The target is a bacterial PPC domain-containing protein, and the sequence used here may represent just one domain of it.

Target sequence: MNHITYDNKIMLRVDRGEYINKTILDVANFYNLKFGWINGLGAIMDPELGYYDLENKEYIKKKMTGEFELTSFVGNITLKDGNLFVHSHITFSDINFNAYGGHLFDCKIAVAGEFIIFKSPIEIDRIYDDEVGLYTWSCDID

The binding site combines a helical face (K22, D26, V27, N29, F30, Y31), a stretch of strand (N2 to T5) and the loop residues M1, E18 and N32. It offers both aromatic side chains and backbone groups available for hydrogen bonding.

The binder is a helical minibinder of 69 residues, starting from this sequence: QLTTAQRILLSAAKSAVKTGDRAERQIVLERMQAMKDGKLGFDDDADPEEAARLYQRIERMLDEKFGNQ

Folding the sequences together gives this model.
């Protein structure tokens, strides 16, 4: 990986064979970030996807083998149980330009990945929400 | 050869040199000191001699760009 920082932004290049969410998390921990918003694009391989089944309160998981165009990565960095946590969704396409997407657990970069992290000193904690069965952003200002 | 934290530190030092930003320089120095003190929250098994050489390299890079200011 390599990166450049300027103002409230981190421009991040993720290299072939490196994991997207893991690399973002490692950078976030290095800088002791509190919050970040992330956009990116590139080429990926073997994404592990999720779809949240609200009825059963669990993820349906699917790993897609192969190489794909990463047409959109949207994610954020927040706190979960006092630890930095990366939450991301992707869209991507195959050689026939069919589009796929979902929640991203992680995937490797196949060629190159280019990401921007917009950081902020605001802290947002994820707290377990019993209604949906997930850690969601806390808007509680106690 | 380099650990994950060491690769990020070196990349951050190169960024500070490229931008000439003194705030970035200060962050690199603080993160490097935290690594020396074993206080960075994610670390691999680092060879102490390789780590010391890396820290000296980074200090020289920053001194050359910013001149101990």
């Amino acid at each position: 990986m390599n990166h450049i920082t300027y103002d409230n932004k981190i421009m991040l290049r993720v290299d072939r064979g490196e994991y997207i969410n893991k690399t973002i998390l490692d950078v976030a921990n290095f800088y002791n970030l509190k919050f970040g918003w992330i956009n990116g694009l590139g080429a990926i391989m073997d994404p592990e996807l999720g779809y949240y089944d609200l009825e059963n309160k669990e993820y349906i998981k699917k790993k897609m083998t192969g190489e794909f165009e990463l047409t959109s990565f949207v994610g954020n960095i927040t706190l979960k149980d006092g630890n930095l946590f990366v939450h991301s969704h992707i869209t991507f396409s195959d050689i026939n330009f069919n589009a796929y997407g979902g929640h991203l657990f992680d995937c490797k970069i196949a060629v190159a990945g280019e990401f921007i992290i917009f950081k902020s000193p605001i802290e947002i904690d994820r707290i377990y929400d019993d209604e949906v069965g997930l850690y969601t952003w806390s808007c509680d200002i106690d | 050869q380099l650990t994950t934290a060491q690769r990020i530190l070196l990349s951050a030092a190169k960024s500070a040199v490229k931008t000439g930003d003194r705030a970035e320089r200060q962050i690199v120095l603080e993160r490097m000191q935290a690594m020396k003190d074993g206080k960075l929250g994610f670390d691999d098994d680092a060879d102490p001699e390789e780590a010391a050489r890396l820290y000296q390299r980074i200090e020289r890079m920053l001194d050359e760009k910013f001149g101990n200011q």

All structures and binding outcomes here are computed predictions, with none measured experimentally. Each trial mutates the binder and is compared with the running best, initially the starting design.

## Trial 1: R31I

Binder R31, in helix 2, rests against target F30. Replacing it with isoleucine is predicted to be very harmful, and the mutation is dropped. The complex cannot be modelled reliably, so its contacts are unknown. A short, branched hydrocarbon may lack the reach and polar tip this position needs.

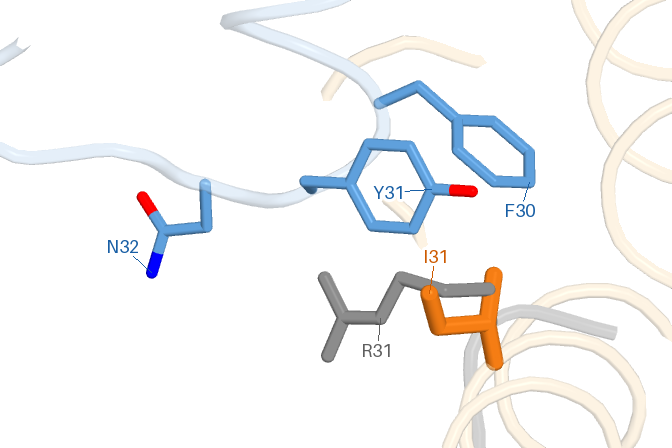
R31I near target F30, Y31 and N32, with the old side chain gray, the new one orange and target residues blue. In every panel, a dashed line is a polar contact in that particular model; the description keeps to bonds found in a majority of the models.

## Trial 2: S11T+S15H+I27V

In helix 1, S11 hydrogen-bonds to target H3, including its backbone, and S15 to the backbone of target T5. In helix 2, I27 contacts target Y31. The variant is predicted to bind more weakly and is set aside. Binder V27 keeps its contact, but T11 and H15 merely lean on target H3 and I4. Losing the serines' hydrogen bonds is a plausible cause, although no mutation is isolated.

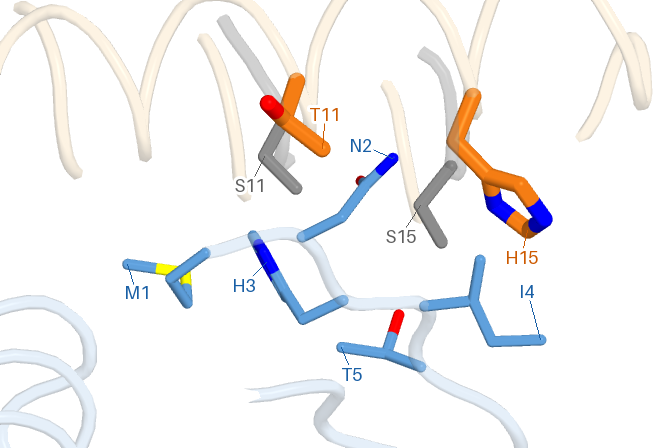
S11T and S15H beside target M1 to T5.

## Trial 3: L9Y+A12G+F42I

L9 and A12 in helix 1 touch target F30, while the binder's loop residue F42 meets target D26, N29 and F30. These mutations are expected to reduce affinity sharply and are not kept. No dependable binding arrangement emerges. Reshaping the surface around F30 from several sides may be too disruptive, and glycine can also destabilize a helix.

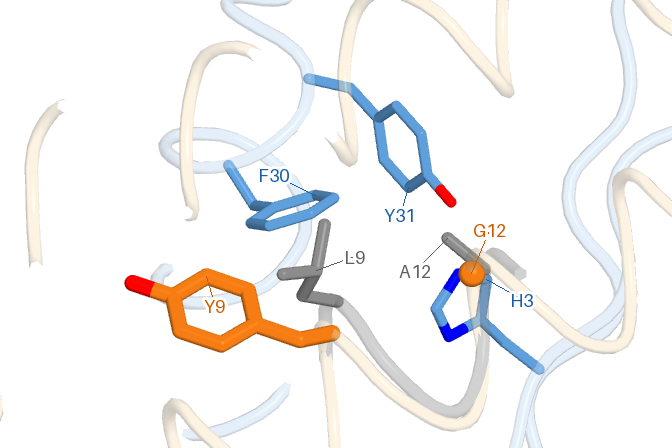
A12G and L9Y near target H3, F30 and Y31.

## Trial 4: R31K

Binder R31, which lies against target F30, becomes lysine. This is predicted to boost binding, and the variant becomes the running best. K31 retains the contact and adds a hydrogen bond to the F30 backbone, though binder A12 loses touch with that residue. Lysine probably suits both tasks, laying its hydrocarbon stem against F30 while its amine reaches the carbonyl.

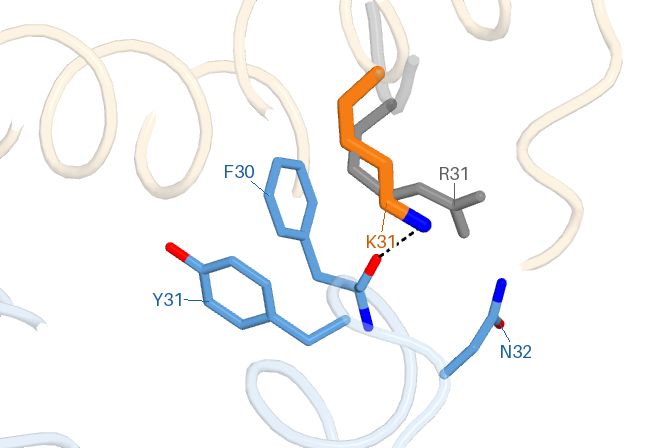
R31K beside target F30, Y31 and N32.

## Trial 5: L9Y+I27L+F42L

Binder L9 touches target F30, I27 touches target Y31, and F42 now meets target N29 and F30. The combination ranks lower and is discarded. Y9 stays on F30 and L27 reaches both aromatic residues, but L42 has no lasting contact and binder L40 also leaves F30. The loop's lost grip may outweigh the gains along the helices.

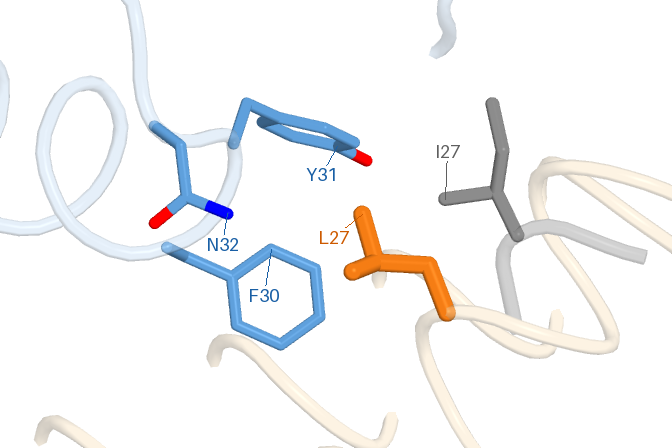
I27L beside target F30, Y31 and N32.

## Trial 6: I8L+K31R+K39R

I8 in helix 1 nestles among target M1, D26, V27 and F30. Binder K31 contacts and hydrogen-bonds to F30, while loop residue K39 has no regular partner. The set is predicted to diminish binding, so the running best stands. L8 keeps the same neighbours and R39 remains unengaged, but R31 loses the hydrogen bond. That agrees with trial 4, though the other mutations may contribute.

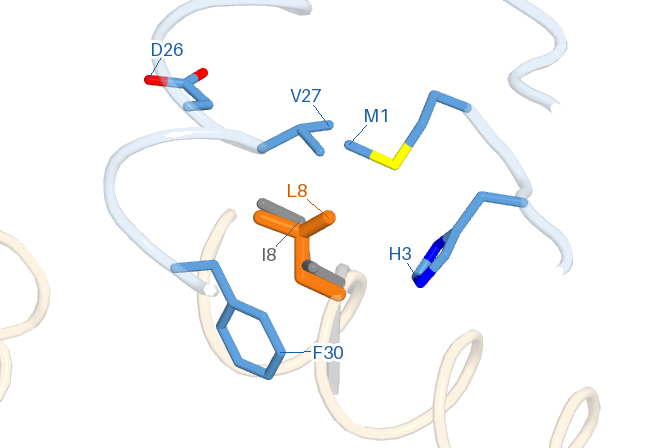
I8L among target M1, H3, D26, V27 and F30.

## Trial 7: A5M

Binder A5, in helix 1, only grazes target F30. Methionine here is predicted to be harmless but no improvement, and it is not adopted. M5 reaches target D26 and F30, while binder L40 loses F30, F42 loses target N29, and several hydrogen bonds shift. The gains and losses may simply cancel.

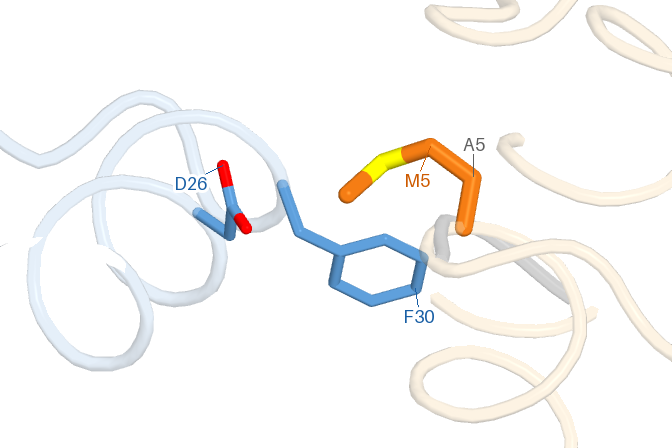
A5M beside target D26 and F30.

## Trial 8: I8V

Binder I8, surrounded by target M1, D26, V27 and F30, is shortened by one carbon. The variant is predicted to bind much more weakly and is dropped. V8 retains only F30, and binder F42 loses its hold on that residue. Valine is probably too small to fill the space between the target's N-terminus and its helix.

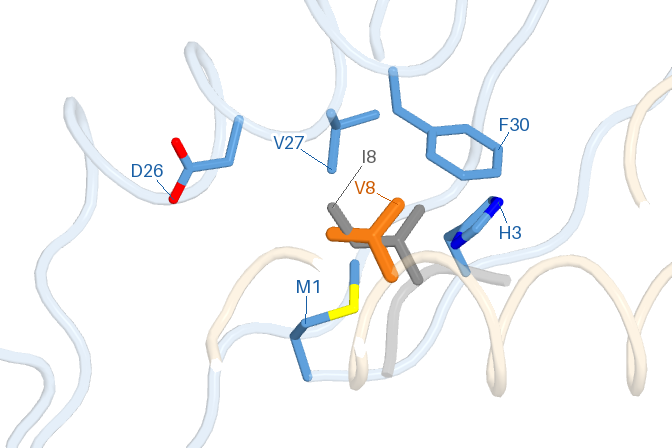
I8V among target M1, H3, D26, V27 and F30.

## Trial 9: S11Y+I27V+F42Y

Binder S11 hydrogen-bonds to target H3, I27 contacts target Y31, and F42 lies against target N29 and F30. Together the mutations rank far lower and are not carried forward. Binder V27 still meets Y31, but Y11 trades the hydrogen bonds for contact with target N2, and both Y42 and L40 disengage. Weakening the strand and loop contacts at once could explain the large drop.

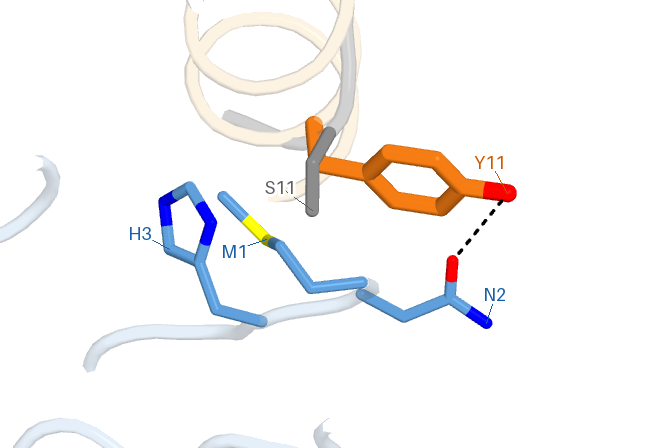
S11Y beside target M1, N2 and H3.

## Trial 10: T3S+E24A+G41N

E24 in helix 2 touches and hydrogen-bonds to target T5, whereas the binder's loop residues T3 and G41 have no persistent contacts. The trio is expected to enhance affinity and becomes the running best. A24 only brushes T5, S3 and N41 remain unengaged, and binder F42 regains target D26. The E24 hydrogen bond appears dispensable, but the contacts do not reveal which mutation helps.

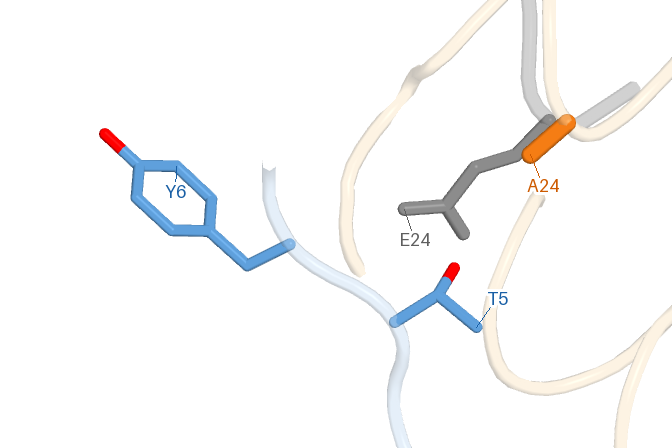
E24A near target T5 and Y6.

## Trial 11: M35L

Binder M35, in helix 2, makes no consistent contact with the target. With leucine there, predicted binding is essentially unchanged, and methionine stays. L35 is equally uninvolved, so a similar hydrophobic side chain probably makes little difference.

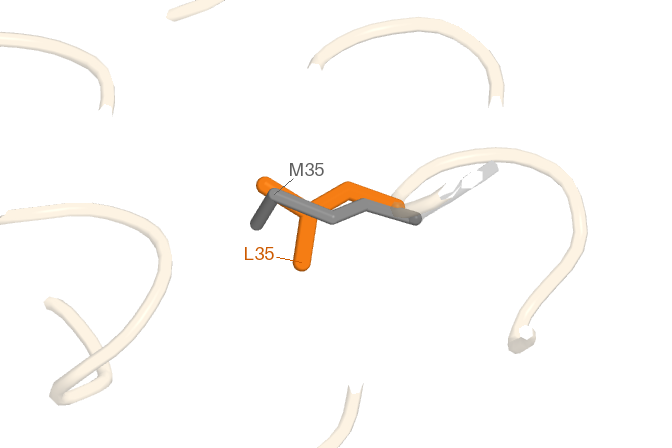
M35L, with no target residue close enough to be drawn.

## Trial 12: T4V+K18Y+A24I

In helix 1, binder T4 touches target D26 and K18 touches target I4, while A24 in helix 2 skims target T5. These mutations are predicted to be harmful and are left behind. V4 and Y18 keep the same partners, and I24 makes fuller contact with T5. The contacts do not explain the decline, though valine may be a poorer neighbour than threonine for a charged aspartate.

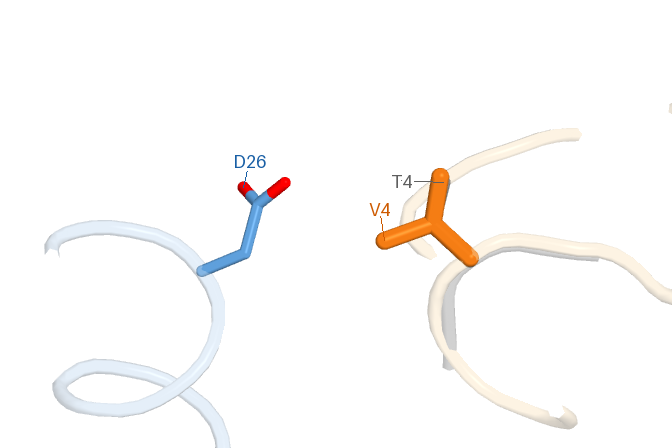
T4V beside target D26.

## Trial 13: S11N

Binder S11, hydrogen-bonded to target H3 and its backbone, becomes asparagine. Predicted binding is greatly diminished, and serine is retained. Yet N11 keeps hydrogen bonds to H3, adds one to target N2 and presses against both, so lost contacts cannot be the explanation. Since threonine and tyrosine also appear in lower-ranked variants, the space beside the strand may suit only a very small side chain.

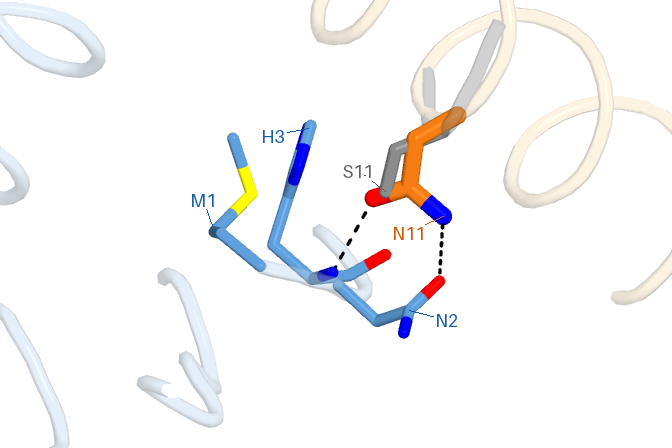
S11N beside target M1, N2 and H3.

## Trial 14: L9V+A12L+L40E

Binder L9 and loop residue L40 contact target F30, and A12 lies just within reach of target H3, F30 and Y31. The variant ranks much lower and is discarded. Its position on the target is too uncertain to assign contacts. A shorter residue at 9, crowding at 12 or a charge at 40 could each spoil the nonpolar enclosure of F30.

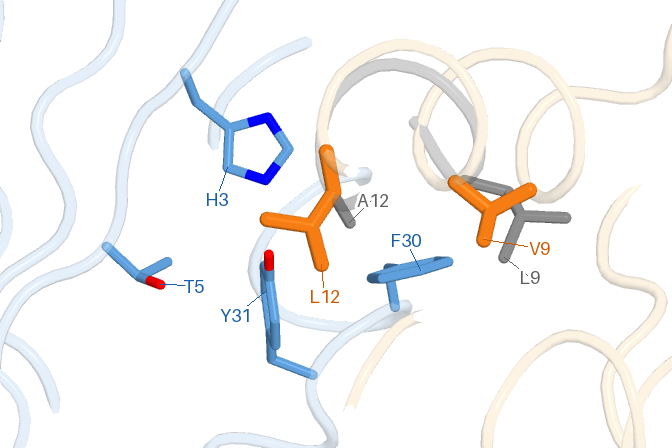
A12L and L9V near target H3, T5, F30 and Y31.

## Trial 15: I27T

Binder I27, which leans on target Y31, becomes threonine. The mutation is predicted to be roughly neutral, and the running best is unchanged. T27 still touches Y31, as valine and leucine do, suggesting that this contact tolerates some variation in size and polarity.

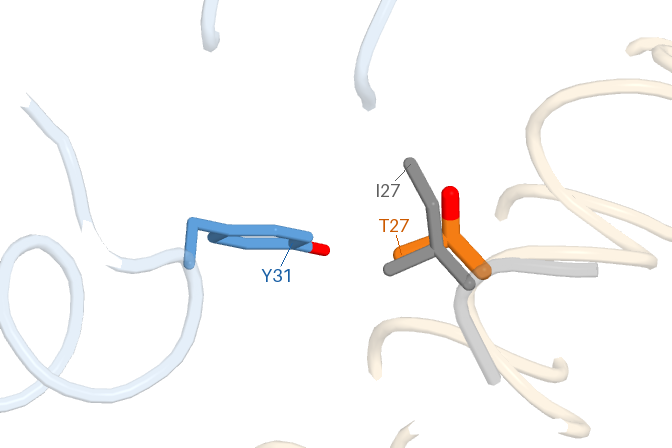
I27T beside target Y31.

## Trial 16: A5G+A46P+D63R

Binder A5 makes slight contact with target F30, while A46 in a loop and D63 in helix 3 have no stable partners on the target. The variant is predicted to bind more tightly and takes over as the running best. G5 remains marginal, P46 and R63 stay off the interface, and binder A12 settles against F30. The benefit may be indirect, perhaps through a stiffer loop or altered charge, and cannot be assigned to one mutation.

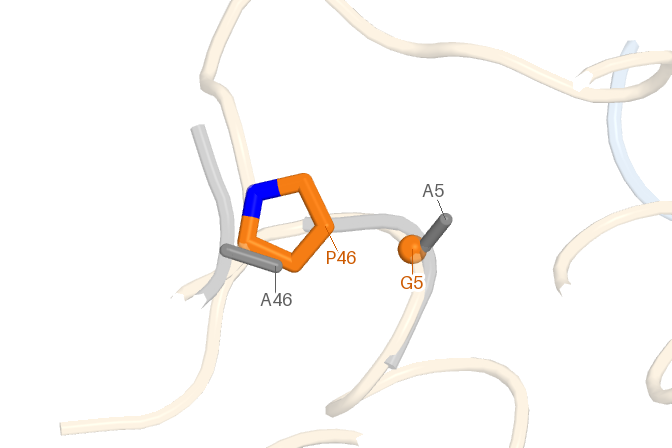
A5G and A46P, with no target residue close enough to be drawn.

## Trial 17: T4S+I27V+K31E

Binder T4 contacts target D26 and I27 contacts target Y31. Binder K31 now touches both target F30 and Y31 and hydrogen-bonds to the F30 backbone. The mutations are expected to reduce affinity and are not kept. S4 scarcely reaches D26, binder V27 holds its contact, and E31 retains only its touch on F30. Glutamate cannot donate a hydrogen bond to a carbonyl, which probably contributes.

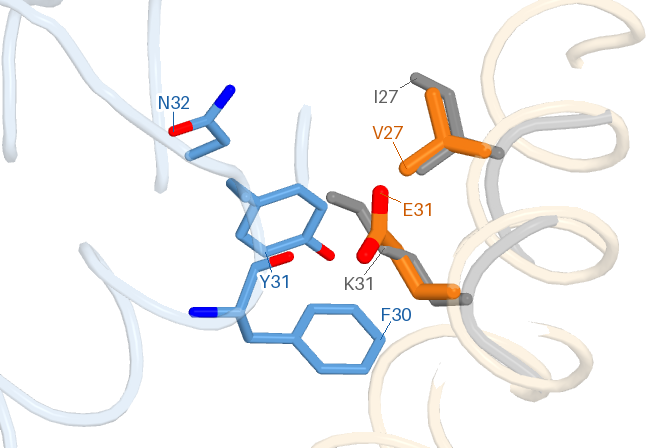
K31E and I27V beside target F30, Y31 and N32.

## Trial 18: G5M+I8M+A24T

Binder G5 and A24 lightly touch target F30 and T5 respectively, and I8 sits among target M1, D26, V27 and F30. This combination is predicted to be strongly harmful and is dropped. M5 meets F30, M8 keeps the same neighbours and T24 hydrogen-bonds to T5, but binder T4, K31 and L40 lose target D26, Y31 and F30 respectively. The bulkier residues may shift the binder. Methionine at 5 is tolerated in trial 7, which casts some suspicion on the other mutations.

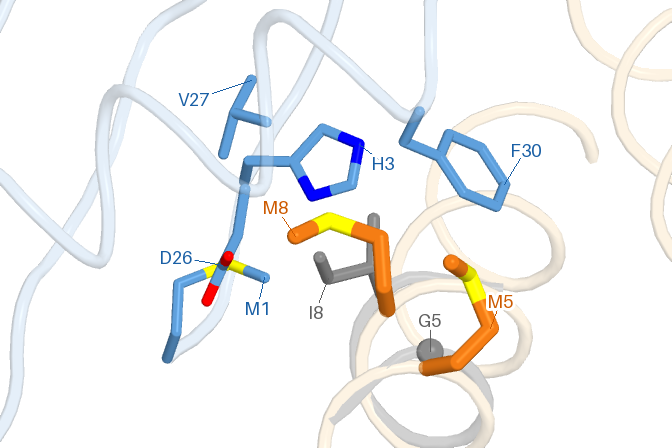
I8M and G5M near target M1, H3, D26, V27 and F30.

## What the target wants

The overall best is the design from trial 16, carrying T3S+A5G+E24A+R31K+G41N+A46P+D63R. It ranks far higher than the start, and its interface is predicted with confidence, including a salt bridge between binder D43 and target K22.

Final sequence: QLSTGQRILLSAAKSAVKTGDRAARQIVLEKMQAMKDGKLNFDDDPDPEEAARLYQRIERMLREKFGNQ

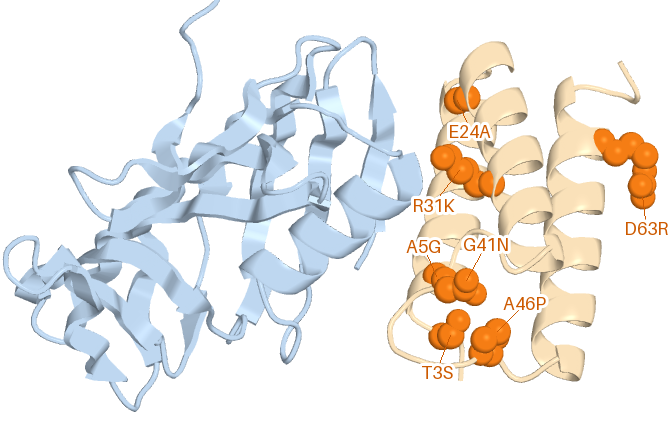
The final complex, with the target pale blue, the binder pale orange and side chains that differ from the start shown as orange spheres.

The predictions favor a nonpolar enclosure for target F30, formed by binder I8, L9, A12, L40 and F42. Position 8 appears to need isoleucine's size and shape, while neither leucine nor tyrosine maintains the contacts of F42. At binder position 31 they favor lysine, which touches target F30 and Y31 and hydrogen-bonds to the F30 backbone.

Along the target strand, the predictions favor small hydrogen-bonding residues: binder S11 for target H3 and, on less direct evidence, S15 for target T5. Binder positions 5, 27 and 35 look more forgiving, and 24 can do without a hydrogen bond.

The changes to avoid, by these predictions, are shrinking binder position 8, enlarging 11, placing isoleucine at 31 and remodelling several neighbours of target F30 at once. Extra contacts alone are no guarantee of tighter predicted binding.